# Reshaping a minibinder against a Dadabacteria phosphatase

The site posed a mixed chemical problem: a binder had to cover exposed aromatic rings on a helix while accommodating the lysines and glutamates around them. The target was 3-deoxy-manno-octulosonate-8-phosphatase from an unclassified Candidatus Dadabacteria organism.

Target sequence, possibly a single domain: MIQKLRTDLVLKLSPIKLLIINADGLLTENQTAYDFQNQSFSNGQGVKDLKKLNVESIAISSKKSEALSSILNRLGIELLYQSVFQKEYLYTKLKFEHSVSDREIAYIGGELSDLSIINQVSFPVAPADAALEVKTKSYYVTYGSGENAVREVAELILKAKNHPNGFSK

Starting binder, 81 residues: MREEEAKRRLFRLLRRAGADLSERKRRLAVMFLAELRERSGGDPEKAMRKFIRFLKFGGYGADFSPAQREELVQFFRDLFA

The predicted pose of the binder on its target:
């Protein structure tokens, strides 16, 4: 099981150029400072390192919140779209603006409203506390929630790009 | 040019270029069309290039011959007039 997931993850993640995060229900002020998985915080690899590998990170939210801006700053995410009514339209525009295809995108979203994007993107990710249907339709379900889910996915992408042939055929 | 006529003319051009025009993809194209005058600064050639790129990354499967690109430029020229 672990060997097959590792092979699949390398294939799915090595071409990623864009990480899109639906912050709704994921990045809230009540999830800050949780020491849910201490080693995840101390590993040092994070979203900030993705940019060194030419992977842009973008957060989207249906709301407008200064608390969200603070969380994103801590994560190192500089691109934020707020008051997003039509997530699928924004997703399509982001592909155009960043010159990327579905195969080059990882998407983190835990809401049923994310399913239209989840069904298109190459690497759909559900946070640990996502709705069951969202988990079922996603390729990967994180162990963590909140900020830890984002850091977990960032580390997976970093590992895949730093070790693209780390697991043989 | 009226909005309904513009949509019909646009989708005819896209269909001839082989575009996937499911209901969802048609709606997304119209939403982008509504932004395109500002995005292109009213320049029909810029609008045509941006629209083709939108379709490419949106997975529409369209392929535009030089003649079809000229038809798109004329469409945007008429739309922006």
């Amino acid at each position: 099981m672990i060997q097959k997931l590792r092979t699949d993850l390398v294939l799915k993640l090595s071409p990623i150029k864009l990480l899109i995060i639906n912050a709704d229900g994921l990045l809230t002020e009540n999830q800050t400072a949780y020491d849910f998985q201490n080693q995840s915080f101390s590993n040092g690899q994070g979203v900030k390192d993705l940019k060194k590998l030419n992977v842009e990170s973008i957060a989207i939210s249906s709301k407008k919140s200064e608390a969200l801006s603070s969380i994103l700053n801590r994560l190192g995410i500089e691109l934020l779209y707020q008051s997003v009514f039509q997530k699928e339209y924004l997703y399509t525009k982001l592909k155009f603006e960043h010159s990327v295809s579905d195969r080059e995108i990882a998407y983190i979203g835990g809401e049923l409203s994310d399913l239209s994007i989840i069904n298109q993107v190459s690497f759909p990710v559900a946070p640990a506390d996502a709705a069951l249907e969202v988990k079922t339709k996603s390729y990967y379900v994180t162990y963590g929630s909140g900020e830890n889910a984002v850091r977990e996915v960032a580390e997976l992408i970093l590992k895949a790009k730093n070790h693209p042939n780390g697991f043989s055929k | 040019m009226r909005e309904e006529e513009a949509k019909r003319r646009l989708f005819r051009l896209l269909r001839r270029a082989g575009a996937d025009l499911s209901e969802r993809k048609r709606r997304l194209a119209v939403m982008f069309l509504a932004e395109l005058r500002e995005r292109s600064g009213g320049d029909p050639e810029k609008a045509m290039r941006k629209f083709i790129r939108f379709l490419k990354f949106g997975g529409y499967g369209a392929d535009f011959s030089p003649a079809q690109r000229e038809e798109l430029v004329q469409f945007f020229r008429d739309l922006f007039a």

None of these binders was made or assayed; structures and outcomes alike were computed.

Binder helix 2 lay across target E88, Y89 and K93, while helix 3 reached target F96 and the following loop. Each design was built on the best so far, the incumbent. Below, residues numbered 86 or higher belong to the target and all others to the binder.

## Design 1: R26→L/E35→D/R53→K

Binder R26 had no lasting target contact. E35 packed against and hydrogen-bonded to target Y89 and paired with K93, while R53 lay against F96, hydrogen-bonding to its backbone and to S99. By the model's reckoning, the variant bound more strongly than the start, and it became the incumbent.

Both shorter side chains kept their polar interactions. D35 gave up packing on Y89, and K53 added packing on S99. They may have fitted more neatly, but no change could be credited alone.

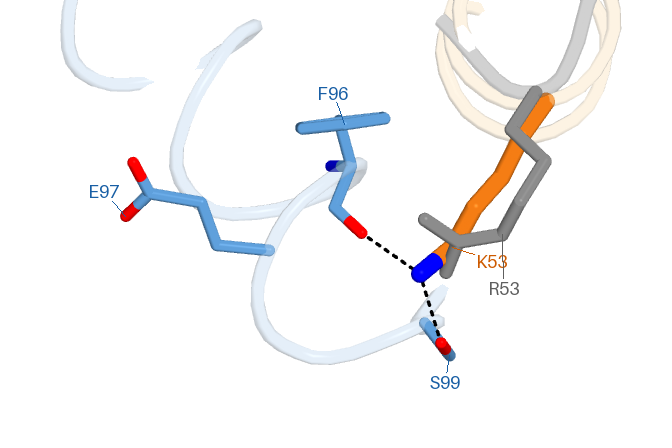
Binder R53→K beside target F96, E97 and S99, with the old side chain gray, the new one orange and target residues blue. Here and below, any dashes link polar atoms that lie close in one sampled model; the text counts only contacts that most of the models share.

## Design 2: S22→D/R39→K

Loop residue S22 did not engage the target. R39 touched target F96 and formed a salt bridge with E97, close to the like charge of K93. The model returned essentially unaltered binding, so the incumbent stayed. K39 retained the F96 and E97 contacts without crowding K93, suggesting that either cation could serve.

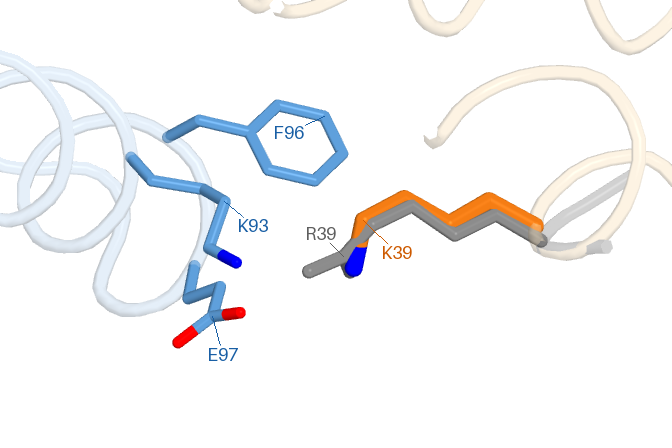
Binder R39→K near target K93, F96 and E97.

## Design 3: R39→K/F57→Y

R39 bridged to target E97, and F57 rested against K95, S99 and V100. The changes had a neutral influence on predicted binding and were dropped. Y57 kept the same neighbors, apparently accommodating its hydroxyl. K39 held E97 but lost F96, and binder F32 lost contact with K93.

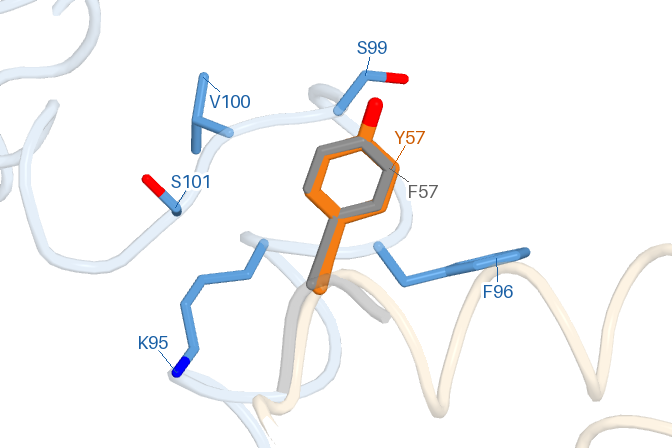
Binder F57→Y among target K95, F96, S99 and V100.

## Design 4: L28→H/M31→V/R39→S

L28 packed against target E88 and Y89, M31 against Q86 and Y89, and R39 engaged F96 and E97. This variant was predicted to bind far worse. H28 kept its neighbors, but V31 no longer reached Q86 and S39 disengaged. Shorter side chains and a more polar covering for Y89 probably weakened the fit.

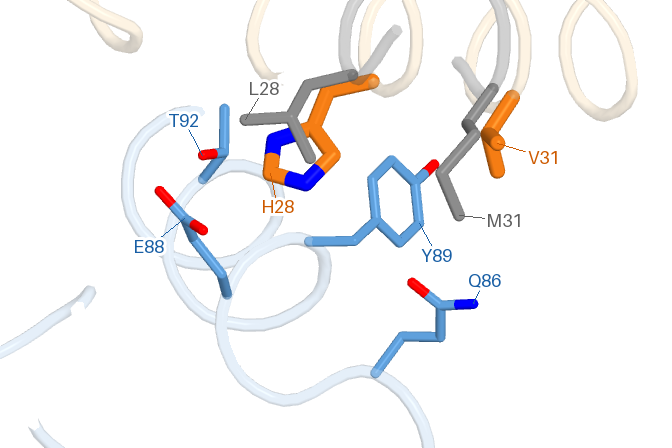
Binder L28→H/M31→V near target Q86, E88 and Y89.

## Design 5: F54→N/G58→V

F54 sat against target T92 and F96, while G58 only grazed T92 and K95. The model judged this a much weaker binder than the incumbent. No reliable pose emerged to show new contacts. Losing an aromatic ring or crowding the space beside glycine could each have been responsible.

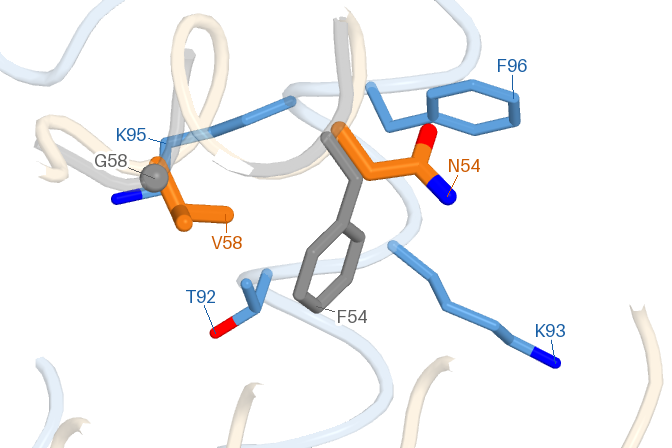
Binder F54→N/G58→V laid onto the earlier pose, with target T92, K95 and F96.

## Design 6: M31→F/K50→Y/F54→E

M31 contacted target Q86 and Y89, K50 touched F96, and F54 met T92 and F96. The calculation indicated severely impaired binding, and the binder could not be placed with confidence. A carboxylate in the hydrophobic center was a plausible cause, though the added rings might also have interfered.

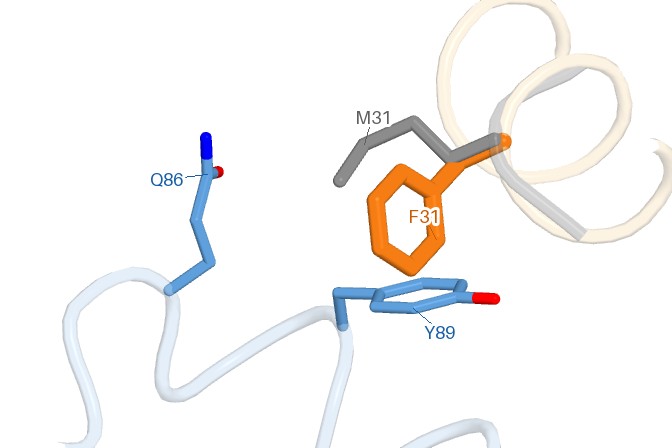
Binder M31→F laid onto the earlier pose, beside target Q86 and Y89.

## Design 7: K50→D/F57→Y

K50 lay against target F96, and F57 against K95, S99 and V100. Together the changes favored predicted binding, and both joined those of design 1 in the new incumbent.

D50 still touched F96, Y57 added F96 to its contacts, binder F54 gained Y89, and R39 no longer sat close to K93. Since F57→Y had brought no gain in design 3, K50→D or the combination probably mattered. A negative charge may have suited a surface bearing K93 and K95, although D50 formed no salt bridge.

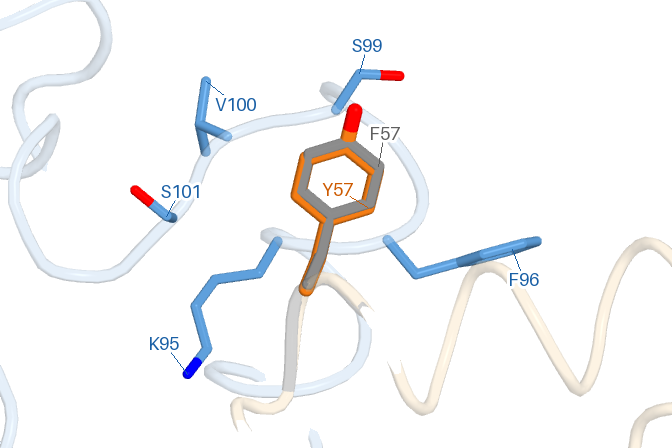
Binder F57→Y beside target K95, F96, S99 and V100.

## Design 8: A34→G/R39→E/A67→E

Neither alanine engaged the target, whereas R39 contacted F96 and E97. The variant was predicted to bind about as well, leaving design 7 in place. E39 paired with target K93 but sat near the like charge of E97. With both charges within reach, the reversal seemed to trade one partner for another.

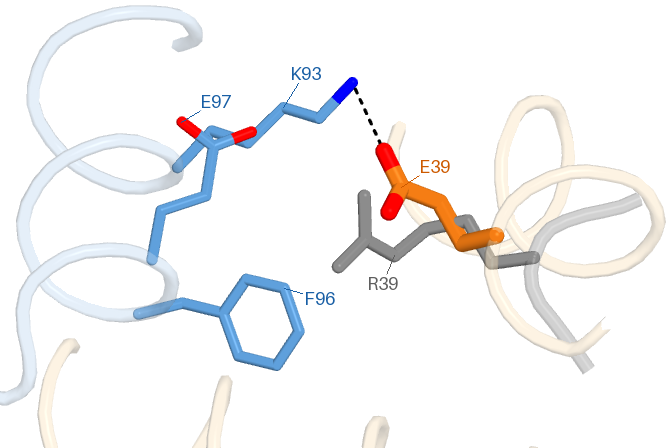
Binder R39→E near target K93, F96 and E97.

## Design 9: S65→T/A67→E

S65 in a loop and A67 in helix 4 both lay outside the interface. By the model's estimate, the variant roughly matched the incumbent, which was retained. Neither replacement reached the target, which likely explained the indifference.

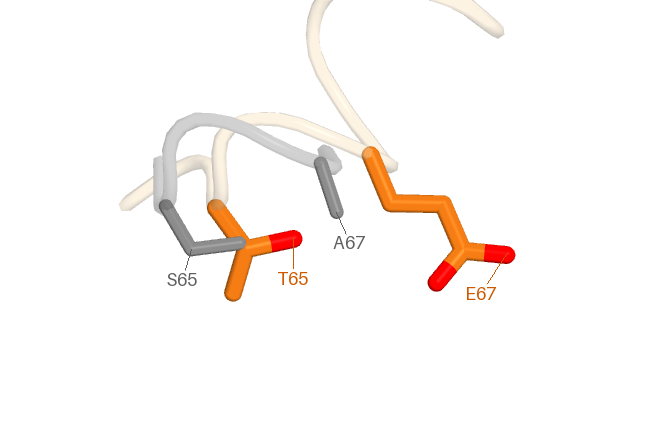
Binder S65→T/A67→E, with no target residue near enough to draw.

## Design 10: V30→A/Q68→N

V30 in helix 2 and Q68 in helix 4 made no persistent target contact. Computed binding was about unchanged, and the incumbent stood. The smaller replacements also stayed clear. Binder R39 moved near target K93 and F32 lost touch with it, apparently at little cost.

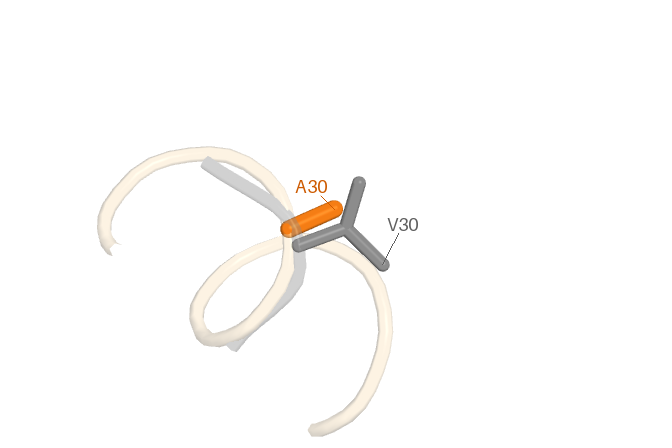
Binder V30→A, with no target residue within drawing range.

## Design 11: L13→A/R39→E

L13 in helix 1 lay off the interface, while R39 touched target F96 and paired with E97. The changes were about neutral for modelled binding and were not kept. E39 again switched to K93, consistent with an even exchange of salt bridges. Binder F32 lost its Y89 and K93 contacts without an evident penalty.

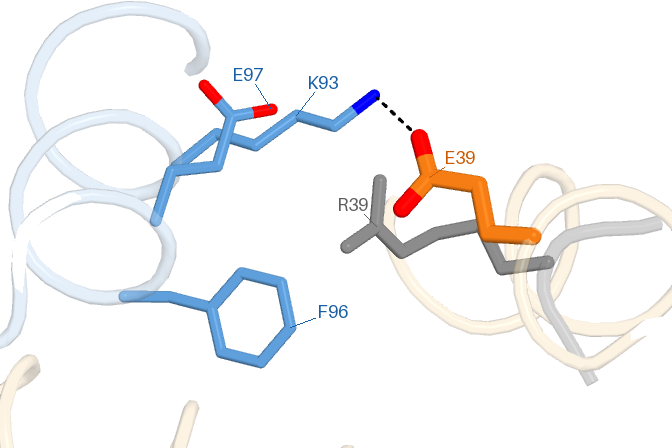
Binder R39→E alongside target K93, F96 and E97.

## Design 12: R24→I/F32→S/K53→I

R24 formed a salt bridge with target E88, F32 spanned Y89, K93 and F96, and K53 hydrogen-bonded to S99 and the F96 backbone. This variant was expected to bind far worse. I24 merely brushed Q86, S32 scarcely reached Y89, and I53 touched F96 but had no side-chain donor. The losses probably added up, in unknown proportions.

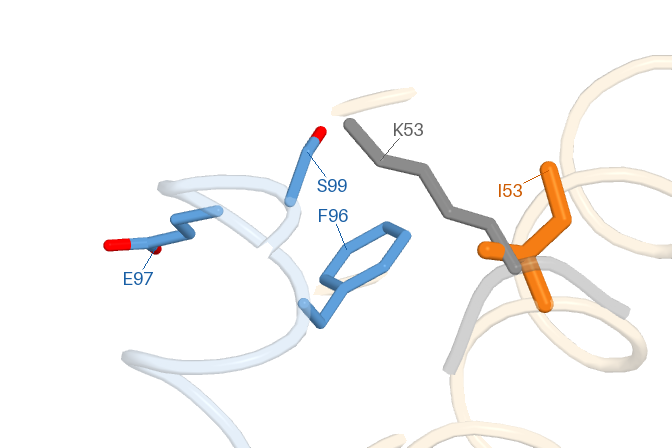
Binder K53→I near target F96, E97 and S99.

## Design 13: M31→A/F32→I/D50→F

M31 and F32 both covered target Y89, while F32 and D50 both touched F96. The model rated the variant far weaker than the incumbent and found no trustworthy pose. Trimming the helix 2 side chains may have removed too much packing surface, though F50 could have contributed.

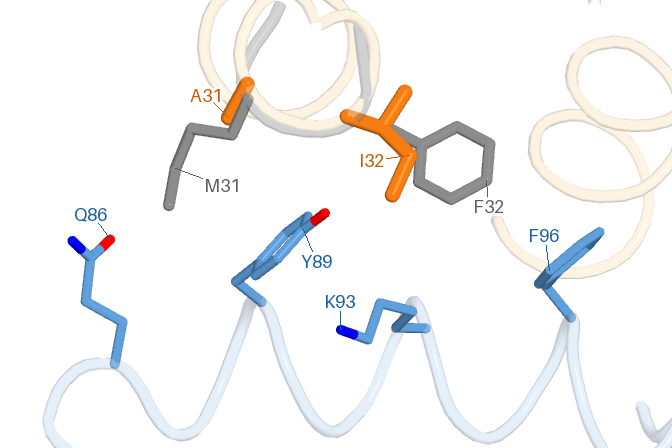
Binder M31→A/F32→I laid onto the earlier pose, with target Q86, Y89, K93 and F96.

## Design 14: R27→V/D50→E/F54→Y

R27 had no regular target partner, D50 touched F96, and F54 nestled among Y89, T92 and F96. The prediction was sharply impaired binding. The replacements kept the same contacts, which left the result unexplained. One possibility was that the hydroxyl of Y54 was buried without a hydrogen-bond partner.

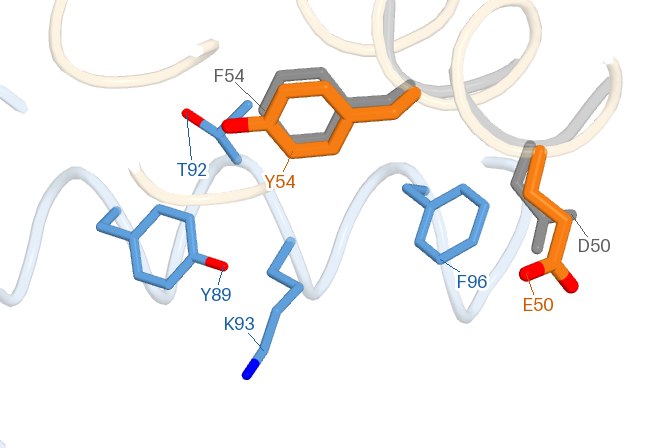
Binder D50→E/F54→Y near target Y89, T92 and F96.

## Design 15: L28→I/Y57→H

L28 met target E88 and Y89, and Y57 lay across K95, F96, S99 and V100. The changes disfavored predicted binding. Yet I28 added T92, and H57 exchanged packing on V100 for a hydrogen bond to its backbone. The contacts gave no clear reason; the smaller, more polar ring or isoleucine's lower helix propensity may have outweighed the additions.

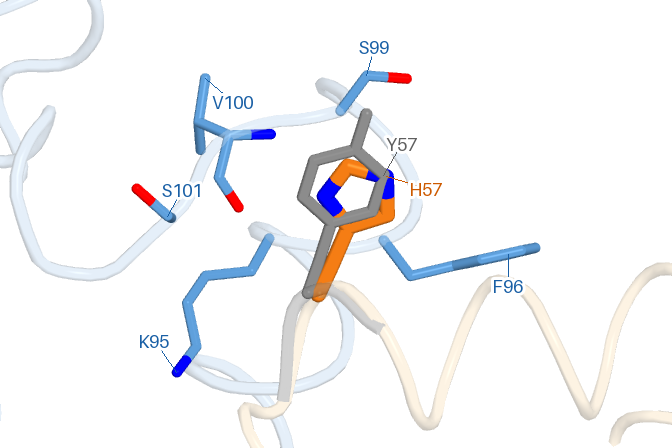
Binder Y57→H among target K95, F96, S99 and V100.

## Design 16: R27→L/K53→R/F54→W

R27 was uninvolved in the interface, K53 hydrogen-bonded to target S99 and the F96 backbone, and F54 contacted Y89, T92 and F96. This variant was computed to bind much worse. R53 lacked the hydrogen bonds, while W54 kept the same neighbors. Arginine had made those bonds in the starting binder, so the bulkier W54 may have shifted helix 3.

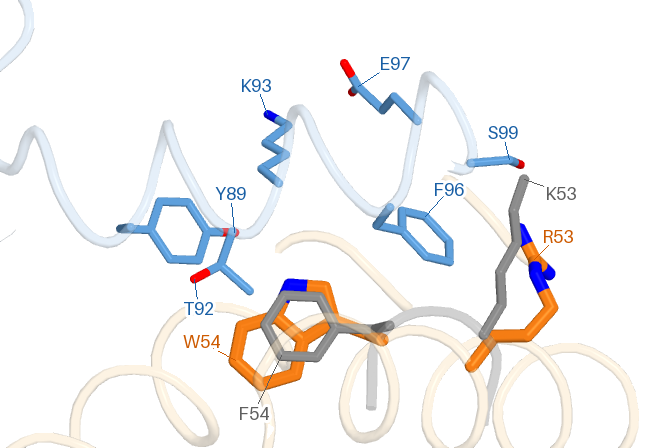
Binder K53→R/F54→W near target Y89, T92, F96 and S99.

## Design 17: R39→G/D50→Q/K53→P

All three original residues touched target F96, with R39 also pairing with E97 and K53 donating hydrogen bonds. By the model's reckoning, this binder was far weaker than the incumbent. G39 disengaged, Q50 only skimmed F96, and P53 kept packing but no hydrogen bonds. Proline probably also distorted helix 3, consistent with binder F54 losing Y89.

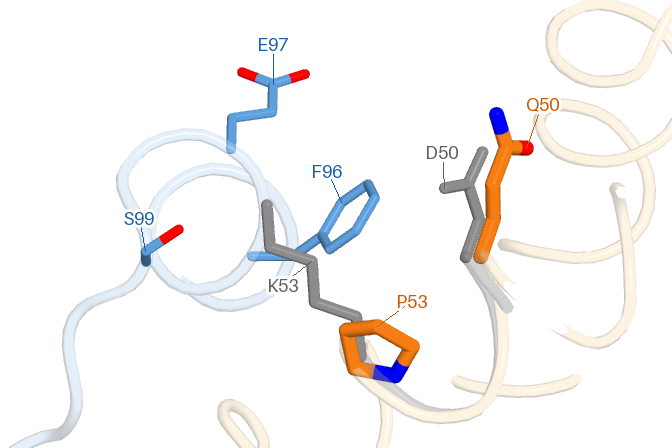
Binder D50→Q/K53→P near target F96, E97 and S99.

## The final binder

Design 7 was the best overall, carrying R26→L/E35→D/K50→D/R53→K/F57→Y. It was predicted to bind far better than the start, with a confidently modelled interface.

Final sequence: MREEEAKRRLFRLLRRAGADLSERKLRLAVMFLADLRERSGGDPEKAMRDFIKFLKYGGYGADFSPAQREELVQFFRDLFA

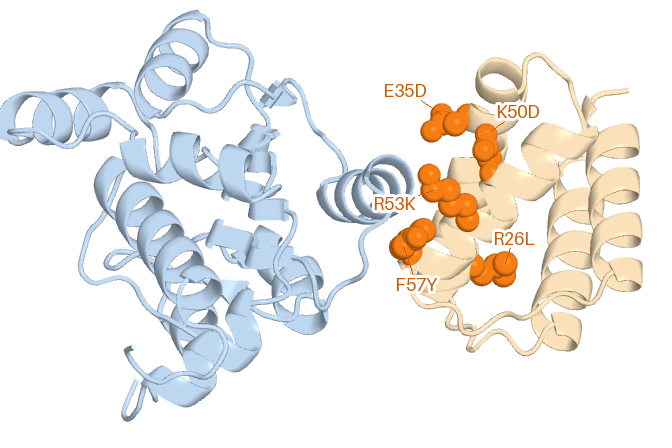
The final complex, with the target pale blue, the binder pale orange and side chains that differ from the start as orange spheres.

## What this target wants

The predictions favored hydrophobic cover for target Y89 and F96, supplied by binder L28, M31, F32 and F54, with Y57 extending onto the adjoining loop. Polar residues framed that patch: R24 paired with target E88, D35 engaged Y89 and K93, and K53 donated hydrogen bonds to S99 and the F96 backbone. Aspartate at binder position 50 was favored together with Y57. Position 39 tolerated arginine, lysine or glutamate, each of which found a salt bridge, and changes confined to positions off the interface gained nothing.

The predictions disfavored designs that shrank M31 or F32, removed the donor at position 53, put histidine at 28 or 57, or introduced proline into helix 3. Every design that replaced F54 fared far worse, even with another aromatic ring. All of these changes came with others, so the individual causes remained inferences, but the predictions favored keeping phenylalanine at the center and tuning the rim.